# Designing a nanobody against a Bordetella type III secretion protein

The target is a type III secretion protein from Bordetella: MMPHTLPSPSLQVRELLQLLAHHYQLQRQWSKTVALLAALDALDAIDSQSLLALALGYLHQGEPRMALVTLDKRALRATPDAAGHLVRAQAMQALNRPDDARQAMRDYMALRAASCASATPP

The starting nanobody, numbered sequentially along its chain, is: ELQLVESGGGLVQAGGSLTVSCAASGFTFGLDVSHWSRQAPGKERELVATIDFLGLTNYADTVKGRFTISRDNAKNTLYLQMNSLKPEDTAMYYCAREVLGYGLLEYWGQGTQVTVSG

Predicted complex (target, then binder):
Amino acid sequence: MMPHTLPSPSLQVRELLQLLAHHYQLQRQWSKTVALLAALDALDAIDSQSLLALALGYLHQGEPRMALVTLDKRALRATPDAAGHLVRAQAMQALNRPDDARQAMRDYMALRAASCASATPP
Amino acid sequence: ELQLVESGGGLVQAGGSLTVSCAASGFTFGLDVSHWSRQAPGKERELVATIDFLGLTNYADTVKGRFTISRDNAKNTLYLQMNSLKPEDTAMYYCAREVLGYGLLEYWGQGTQVTVSG
Repeated sequence: MMPHTLPSPSLQVRELLQLLAHHYQLQRQWSKTVALLAALDALDAIDSQSLLALALGYLHQGEPRMALVTLDKRALRATPDAAGHLVRAQAMQALNRPDDARQAMRDYMALRAASCASATPP
Repeated sequence: ELQLVESGGGLVQAGGSLTVSCAASGFTFGLDVSHWSRQAPGKERELVATIDFLGLTNYADTVKGRFTISRDNAKNTLYLQMNSLKPEDTAMYYCAREVLGYGLLEYWGQGTQVTVSG
């Protein structure tokens, strides 16, 4: 029997590769970040935090539409967080959609205000 | 490393004005959100004002029309102009920046005290 798809990497391998992508992200090696995370995305082996990093990486490569696709996938898995709204606002601004960028910032602010009321100061 | 230092706090009479500043040092990204928050003794911290990377501002209802947030990108400095001060504005005022890294990272200053008498 010929496999219909390639086997997904093990959980441990997925975690290691996502940590490696995080190191590339911290070093601002966006090409390597996107290449690694896009491969994991294609294998459906990517977590929510790494989808955020991938969306941000697409923005740094001048691909705001791919950033939005990535954020929409992330939003289907979990309630959007403030970081997700911020990246969406940046994508909408890059696409010259200022009303949508402002809406994303309002969504960010609503979550930020709720978080501030419960947060402990440093 | 990004560091935030507030200044300009002090004692002011009710109805007066005061500007607090927040100088940032170290490198920053131009895609962040900056804000002022305050905490009065025995109360929860409240978000006072924000300014985002689009230059758009938002204010808590309790300060709207009296406070103005602004920034000077050349000096890497955030400002809060406070007018028509009331005793209930007495609090420690903190500046903060939220920066995208691995998730959303927050950087906070140590605060500057504003005391409104009278």

Nothing here is measured experimentally; all structures and binding effects are computational predictions.

## 1. F53→S, E98→L, Y102→G and E106→V

In the starting design, our first template, F53 lies against target L86, A89, Q90 and Q93, and Y102 against target H22 and Q49. E98 hydrogen-bonds to target Y108, and both glutamates form salt bridges with target R112. With all four replaced, predicted binding deteriorates sharply. No reliable pose emerges; losing two rings and two charges together plausibly costs too much, though no single change can be blamed.

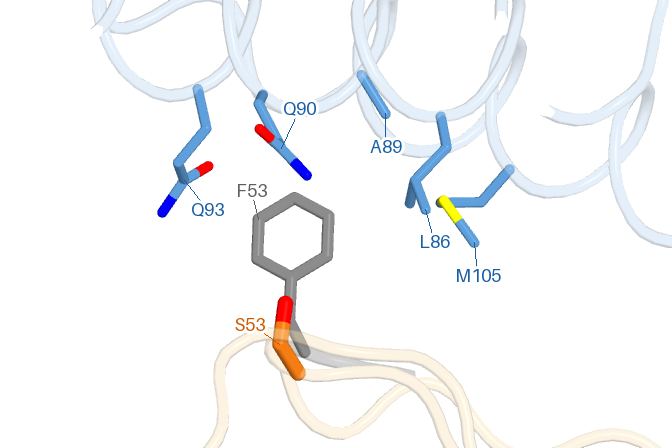
F53→S laid onto the template's pose, with the old side chain gray, the new one orange, and target L86, A89, Q90 and Q93 blue. Dashes in these pictures mark polar contacts in a single prediction; some don't hold up in repeat predictions, and the text doesn't count them.

## 2. F29→Q, V33→F, H35→Q and E106→K

F29 touches target R28 and V33 target Y108, while H35 and E106 engage target R112. Relative to the template, these changes leave the predicted association about the same. Q29 only grazes target H60, F33 reaches target Y108, M109 and R112, and Q35 preserves a hydrogen bond to that arginine. Added packing may offset the repulsion between K106 and target R112. The template stays.

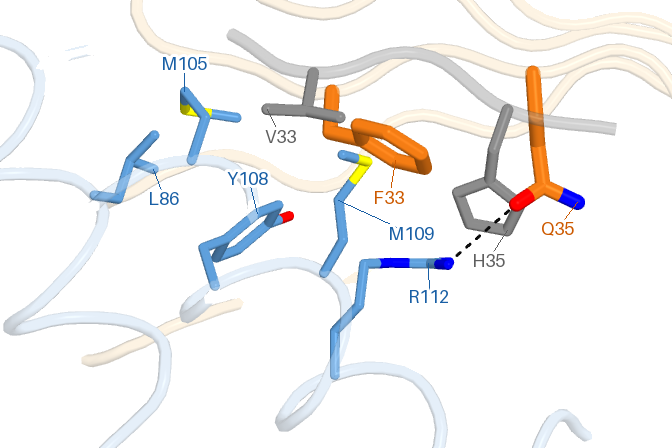
V33→F and H35→Q beside target Y108, M109 and R112.

## 3. V33→T

V33, in CDR1, rests against target Y108. Evaluated alone, V33→T is predicted to hurt binding. The candidate cannot be placed with confidence, but threonine is close to valine in size, so its polar hydroxyl probably suits this hydrophobic patch poorly.

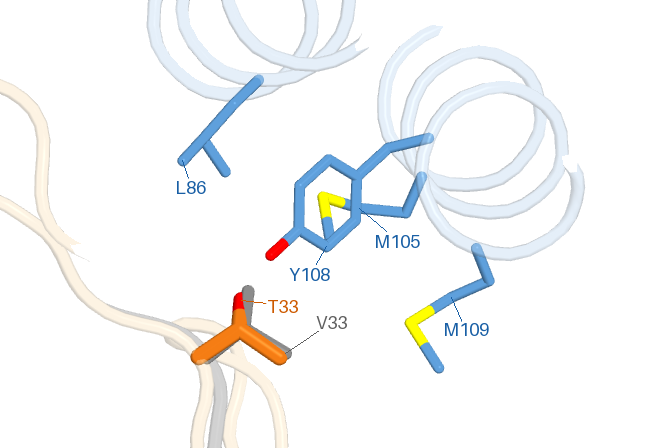
V33→T near target L86, M105, Y108 and M109.

## 4. G103→L

G103, in CDR3, only brushes target Q49 and L52. Modelling indicates that G103→L weakens the interface. With no dependable pose, we can only suggest that the loop needs glycine's flexibility or lacks room for leucine.

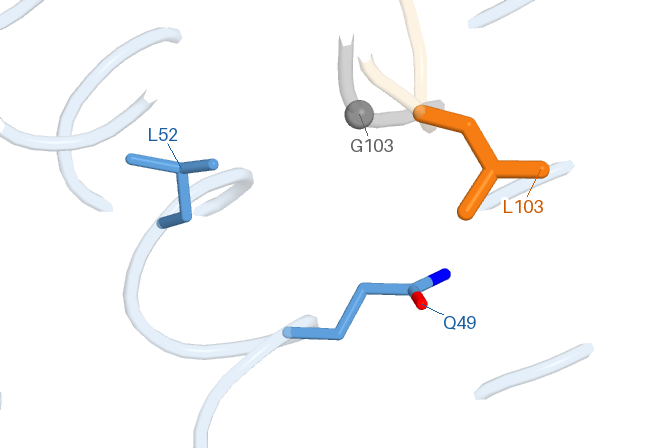
G103→L beside target Q49 and L52.

## 5. F53→S, L54→G, N58→D and E98→D

F53 covers the surface around target Q90, L54 meets target Q93 and A101, and N58 hardly reaches target M109. E98 holds target Y108 and R112. The prediction for this candidate: a better binder, which becomes the template.

S53 now hydrogen-bonds to target Q90, D58 contacts target M109, and the shorter D98 keeps the glutamate's interactions. The backbone of binder T28 also gains a hydrogen bond to target R28. Smaller CDR2 residues may fit the target's glutamines better, but the credit belongs to the group.

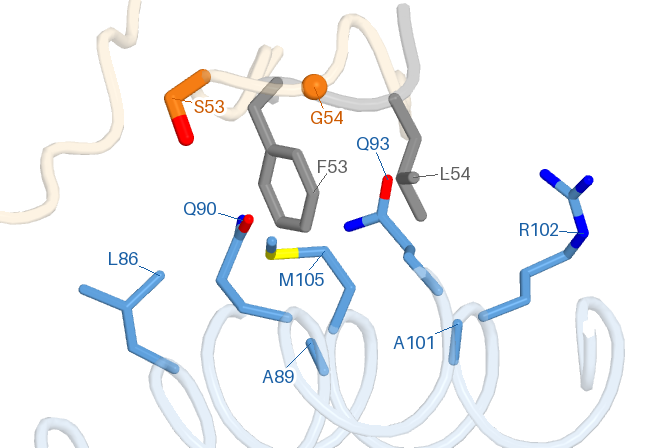
F53→S and L54→G facing target L86, Q90, Q93 and A101.

## 6. F29→M

In the new template, F29 lies against target L26. For the F29→M candidate, predicted binding persists essentially unchanged. M29 contacts target R28 instead, while binder T28 loses its hydrogen bond there. The exchange appears roughly even, and F29 is kept.

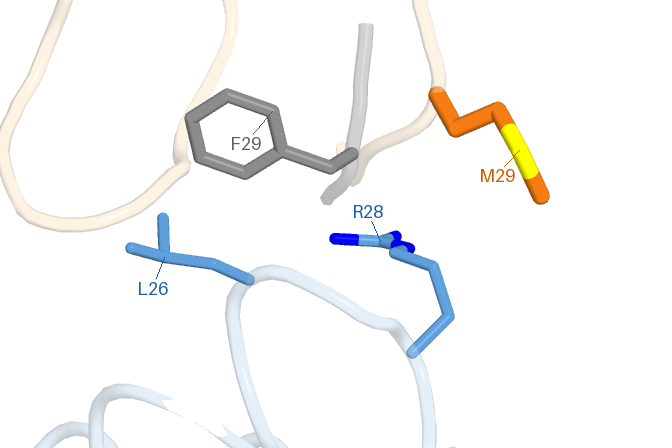
F29→M with target L26 and R28.

## 7. V33→W

V33 now contacts both L86 and Y108 of the target. Relative to the template, V33→W greatly weakens the computed association, leaving no trustworthy pose. Tryptophan is probably too large. Since threonine also fares poorly, while phenylalanine is tolerated among the changes of candidate 2, the site seems to prefer a nonpolar residue of limited size.

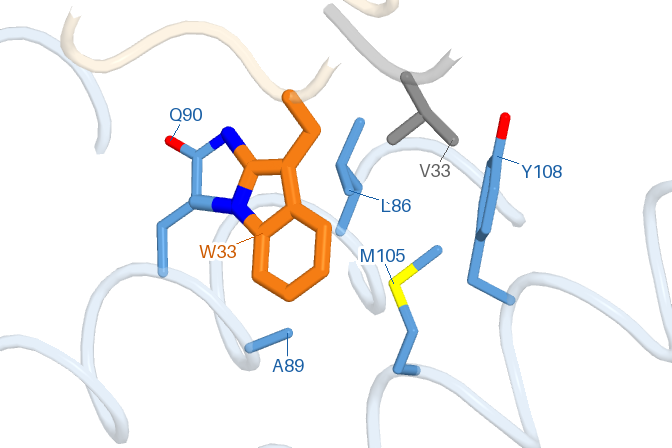
V33→W among target L86, M105 and Y108.

## 8. G54→K

G54 makes only glancing contact with target Q90 and Q93. When G54→K is evaluated, it hurts predicted binding. K54 does lie against target Q93, so the contacts do not explain the loss. The CDR2 turn may favor glycine's backbone freedom.

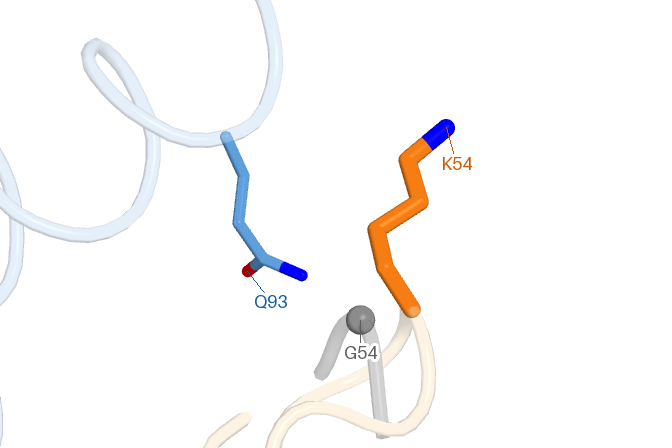
G54→K next to target Q93.

## 9. D98→Y

D98 hydrogen-bonds to target Y108 and pairs with the charge of target R112. According to the model, D98→Y weakens the interface. The ring settles against target L86 and Y108, but both polar interactions disappear, as does the hydrogen bond from binder H35 to target R112. Aromatic packing apparently cannot replace this network.

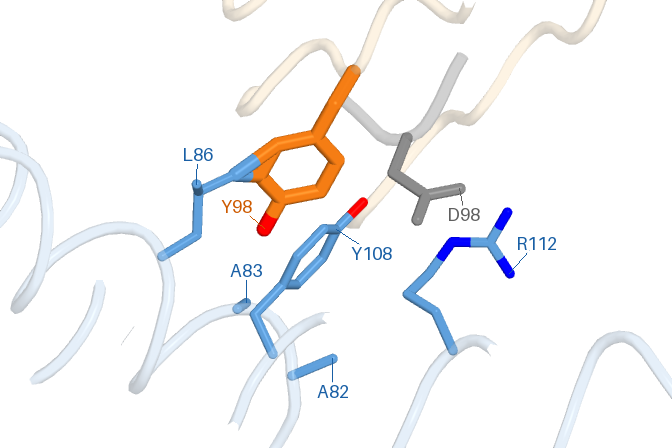
D98→Y near target L86, Y108 and R112.

## 10. L100→E

L100, in CDR3, sits against target L52 and L56. The prediction for L100→E: a far worse binder. No convincing pose is found, probably because a carboxylate must shed water to sit among leucines and gains no polar partner in return.

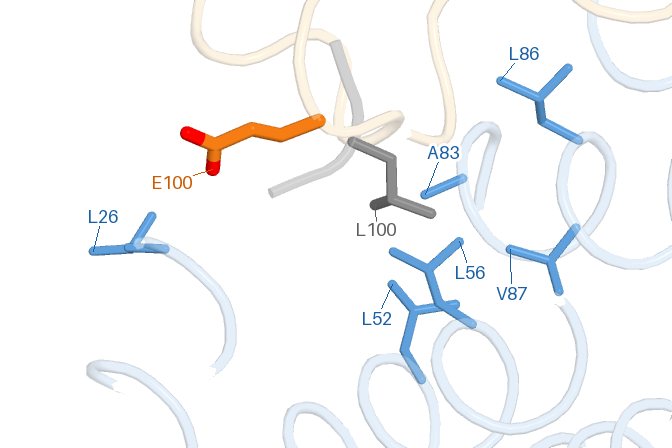
L100→E among target L52, L56, A83, L86 and V87.

## 11. L31→K, G54→L, D58→S and G103→Y

L31 contacts target L56, V87 and Q90, and D58 target M109; both glycines merely skim the target. For this candidate, binding is expected to deteriorate severely, and its pose is uncertain. A charge at hydrophobic position 31 is one suspect. So are the lost glycines, since earlier single changes at 54 and 103 are unfavorable.

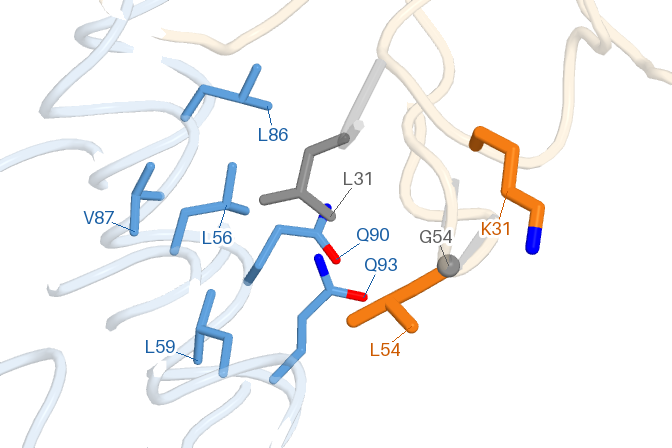
L31→K and G54→L laid onto the template's pose, near target L56, V87, Q90 and Q93.

## 12. L31→Y

L31 spans target L56, V87 and Q90. Compared with the template, L31→Y scarcely alters the modelled association. Tyrosine keeps target L56 and Q90 and trades target V87 for H60, suggesting that a ring can supply comparable packing. The template retains leucine.

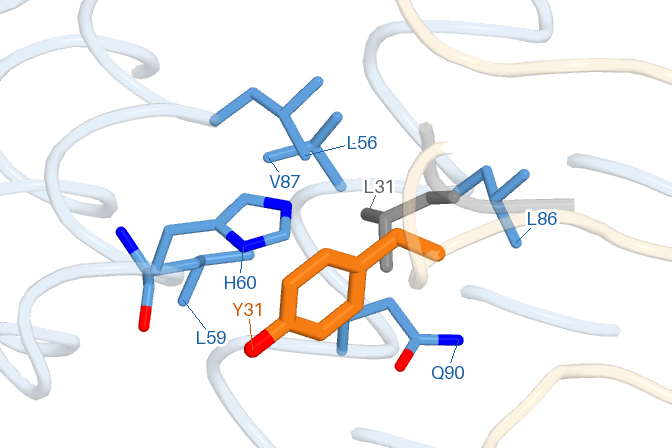
L31→Y beside target L56, H60, V87 and Q90.

## 13. D98→W

D98 links CDR3 to target Y108 and R112. On evaluation, D98→W hurts predicted binding badly, and no pose is well supported. Like tyrosine, tryptophan removes the negative charge, and its greater bulk may also crowd the site.

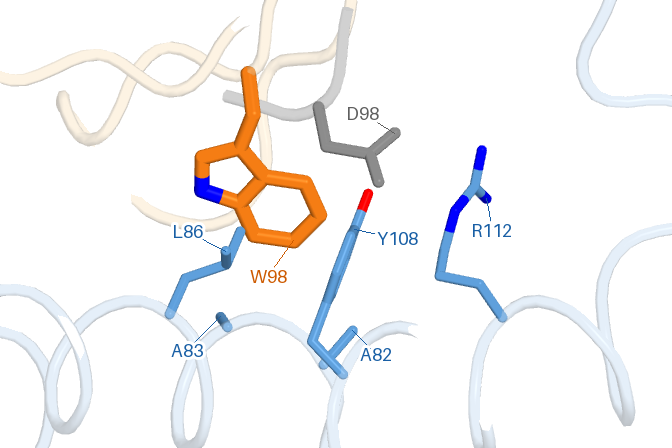
D98→W with target A83, L86, Y108 and R112.

## 14. L31→T, L56→M, D58→R and G101→H

Binder L31 touches target L56, V87 and Q90, while the binder's own L56 lies along target Q93, A101, R102 and M105. D58 meets target M109, and the G101 backbone hydrogen-bonds to target Q25. The model says these changes greatly weaken the interface. Without a reliable pose the cause stays open; reduced packing at 31 or a positive charge near the target's arginine-rich helix could contribute.

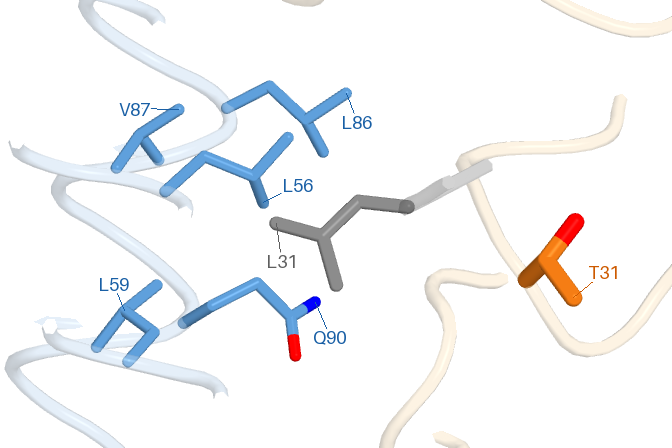
L31→T laid onto the template's pose, near target L56, V87 and Q90.

## 15. G101→V

G101 engages target Q25 through its backbone. The computed verdict on G101→V: a better binder, adopted as the template. V101 keeps that hydrogen bond, and binder T28 loses its bond to target R28, so the contacts offer no clear explanation. Valine may restrict the loop to a useful conformation.

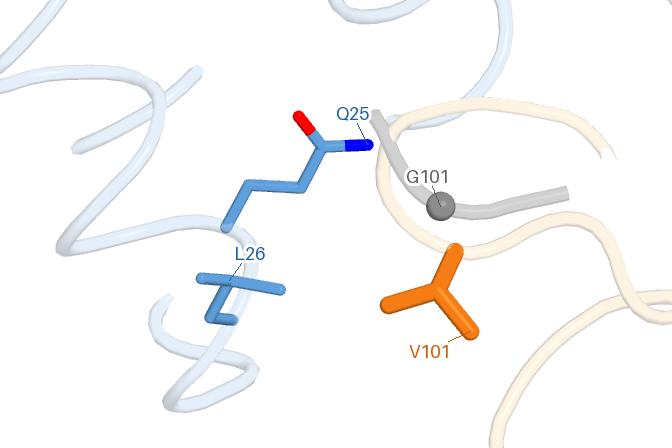
G101→V beside target Q25 and L26.

## 16. G30→E

G30, in CDR1, has no lasting contact with the target. For the G30→E candidate, predicted binding deteriorates. This is despite E30 touching target W30 and forming a salt bridge with target R28. Desolvating the charge or losing glycine's flexibility may cost more than these contacts return.

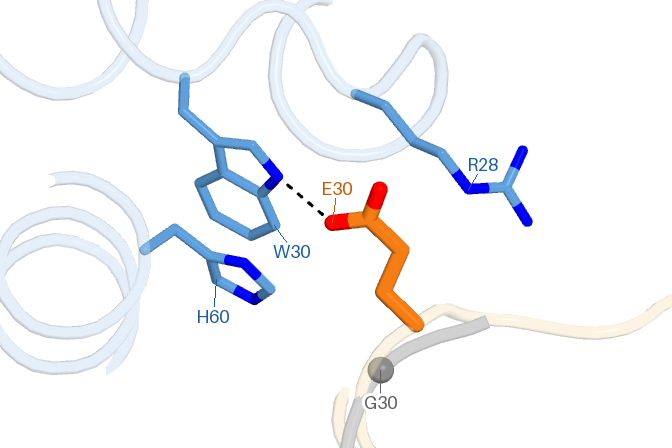
G30→E near target R28, W30 and H60.

## 17. E106→V

E106, in CDR3, lies against target R112 and forms a salt bridge with it. Relative to the template, E106→V strengthens the predicted association and is carried forward.

Valine still touches target R112. Binder V33 shifts from target L86 and Y108 to target M109, which binder H35 also reaches, and the G54 backbone gains a hydrogen bond to target Q93. With D98 already pairing with the arginine, a second acid may be dispensable. Candidate 1 also contains this change, showing how a poor combination can include a change that is useful elsewhere.

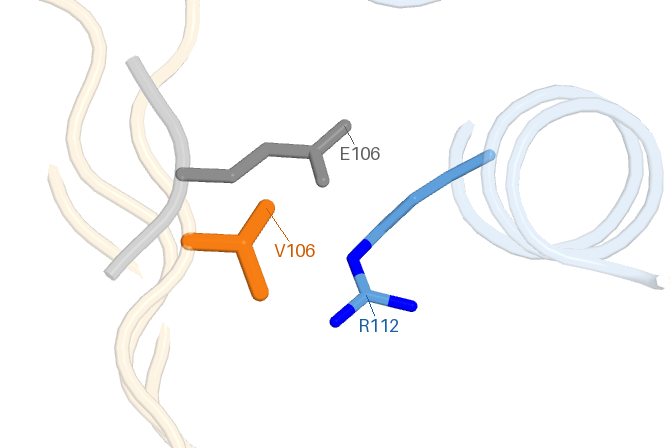
E106→V against target R112.

## 18. V106→W

V106 contacts only R112 on the target. Evaluation of V106→W predicts that it hurts binding. Tryptophan extends the contact to target S115 and C116, but binder L31 loses target V87, V33 loses target M109, and G54 loses its bond to target Q93. The large ring probably shifts the nanobody, gaining local contact at the expense of overall fit.

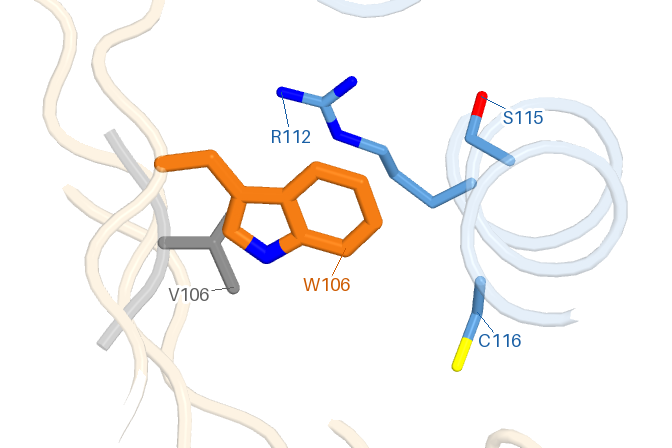
V106→W alongside target R112, S115 and C116.

## The final design and what the target favors

Candidate 17 is the best design, carrying F53→S, L54→G, N58→D, E98→D, G101→V and E106→V: ELQLVESGGGLVQAGGSLTVSCAASGFTFGLDVSHWSRQAPGKERELVATIDSGGLTDYADTVKGRFTISRDNAKNTLYLQMNSLKPEDTAMYYCARDVLVYGLLVYWGQGTQVTVSG

It is predicted to bind far better than the starting nanobody, with moderate confidence in the modelled interface.

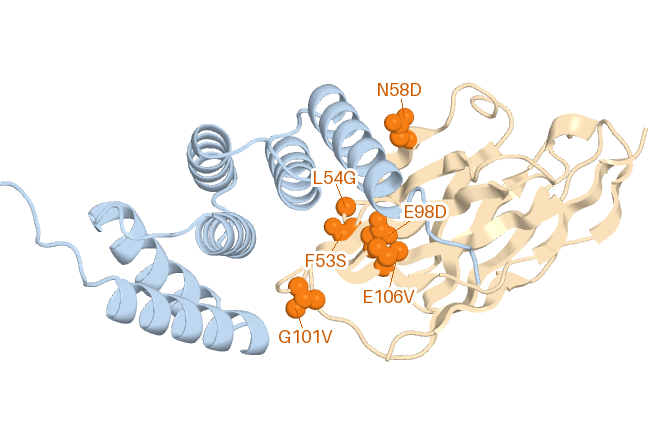
The final complex, with the target pale blue, the binder pale orange and the side chains that differ from the start as orange spheres.

The predictions favor an acid at binder position 98 to hold target Y108 and R112, supported by a hydrogen bond from H35, and a compact nonpolar residue at 106. They also favor hydrophobic side chains at 100, against target L56 and A83, and at 31, against target L56 and Q90, where leucine and tyrosine serve about equally. Valine suits position 33, beside target M105 and M109, and position 101, whose backbone bonds to target Q25.

In CDR2, the favored design has small residues at 53 and 54 that hydrogen-bond to target Q90 and Q93, and D58 paired with target R106, although these arrive as a group. Binder L56 and Y102 add packing but are never changed alone.

The predictions argue against large aromatics at binder position 98, tryptophan at 33 or 106, threonine at 33 and a negative charge at 100. They also favor glycine over the replacements tried at 30, 54 and 103, even where a new side chain adds contacts.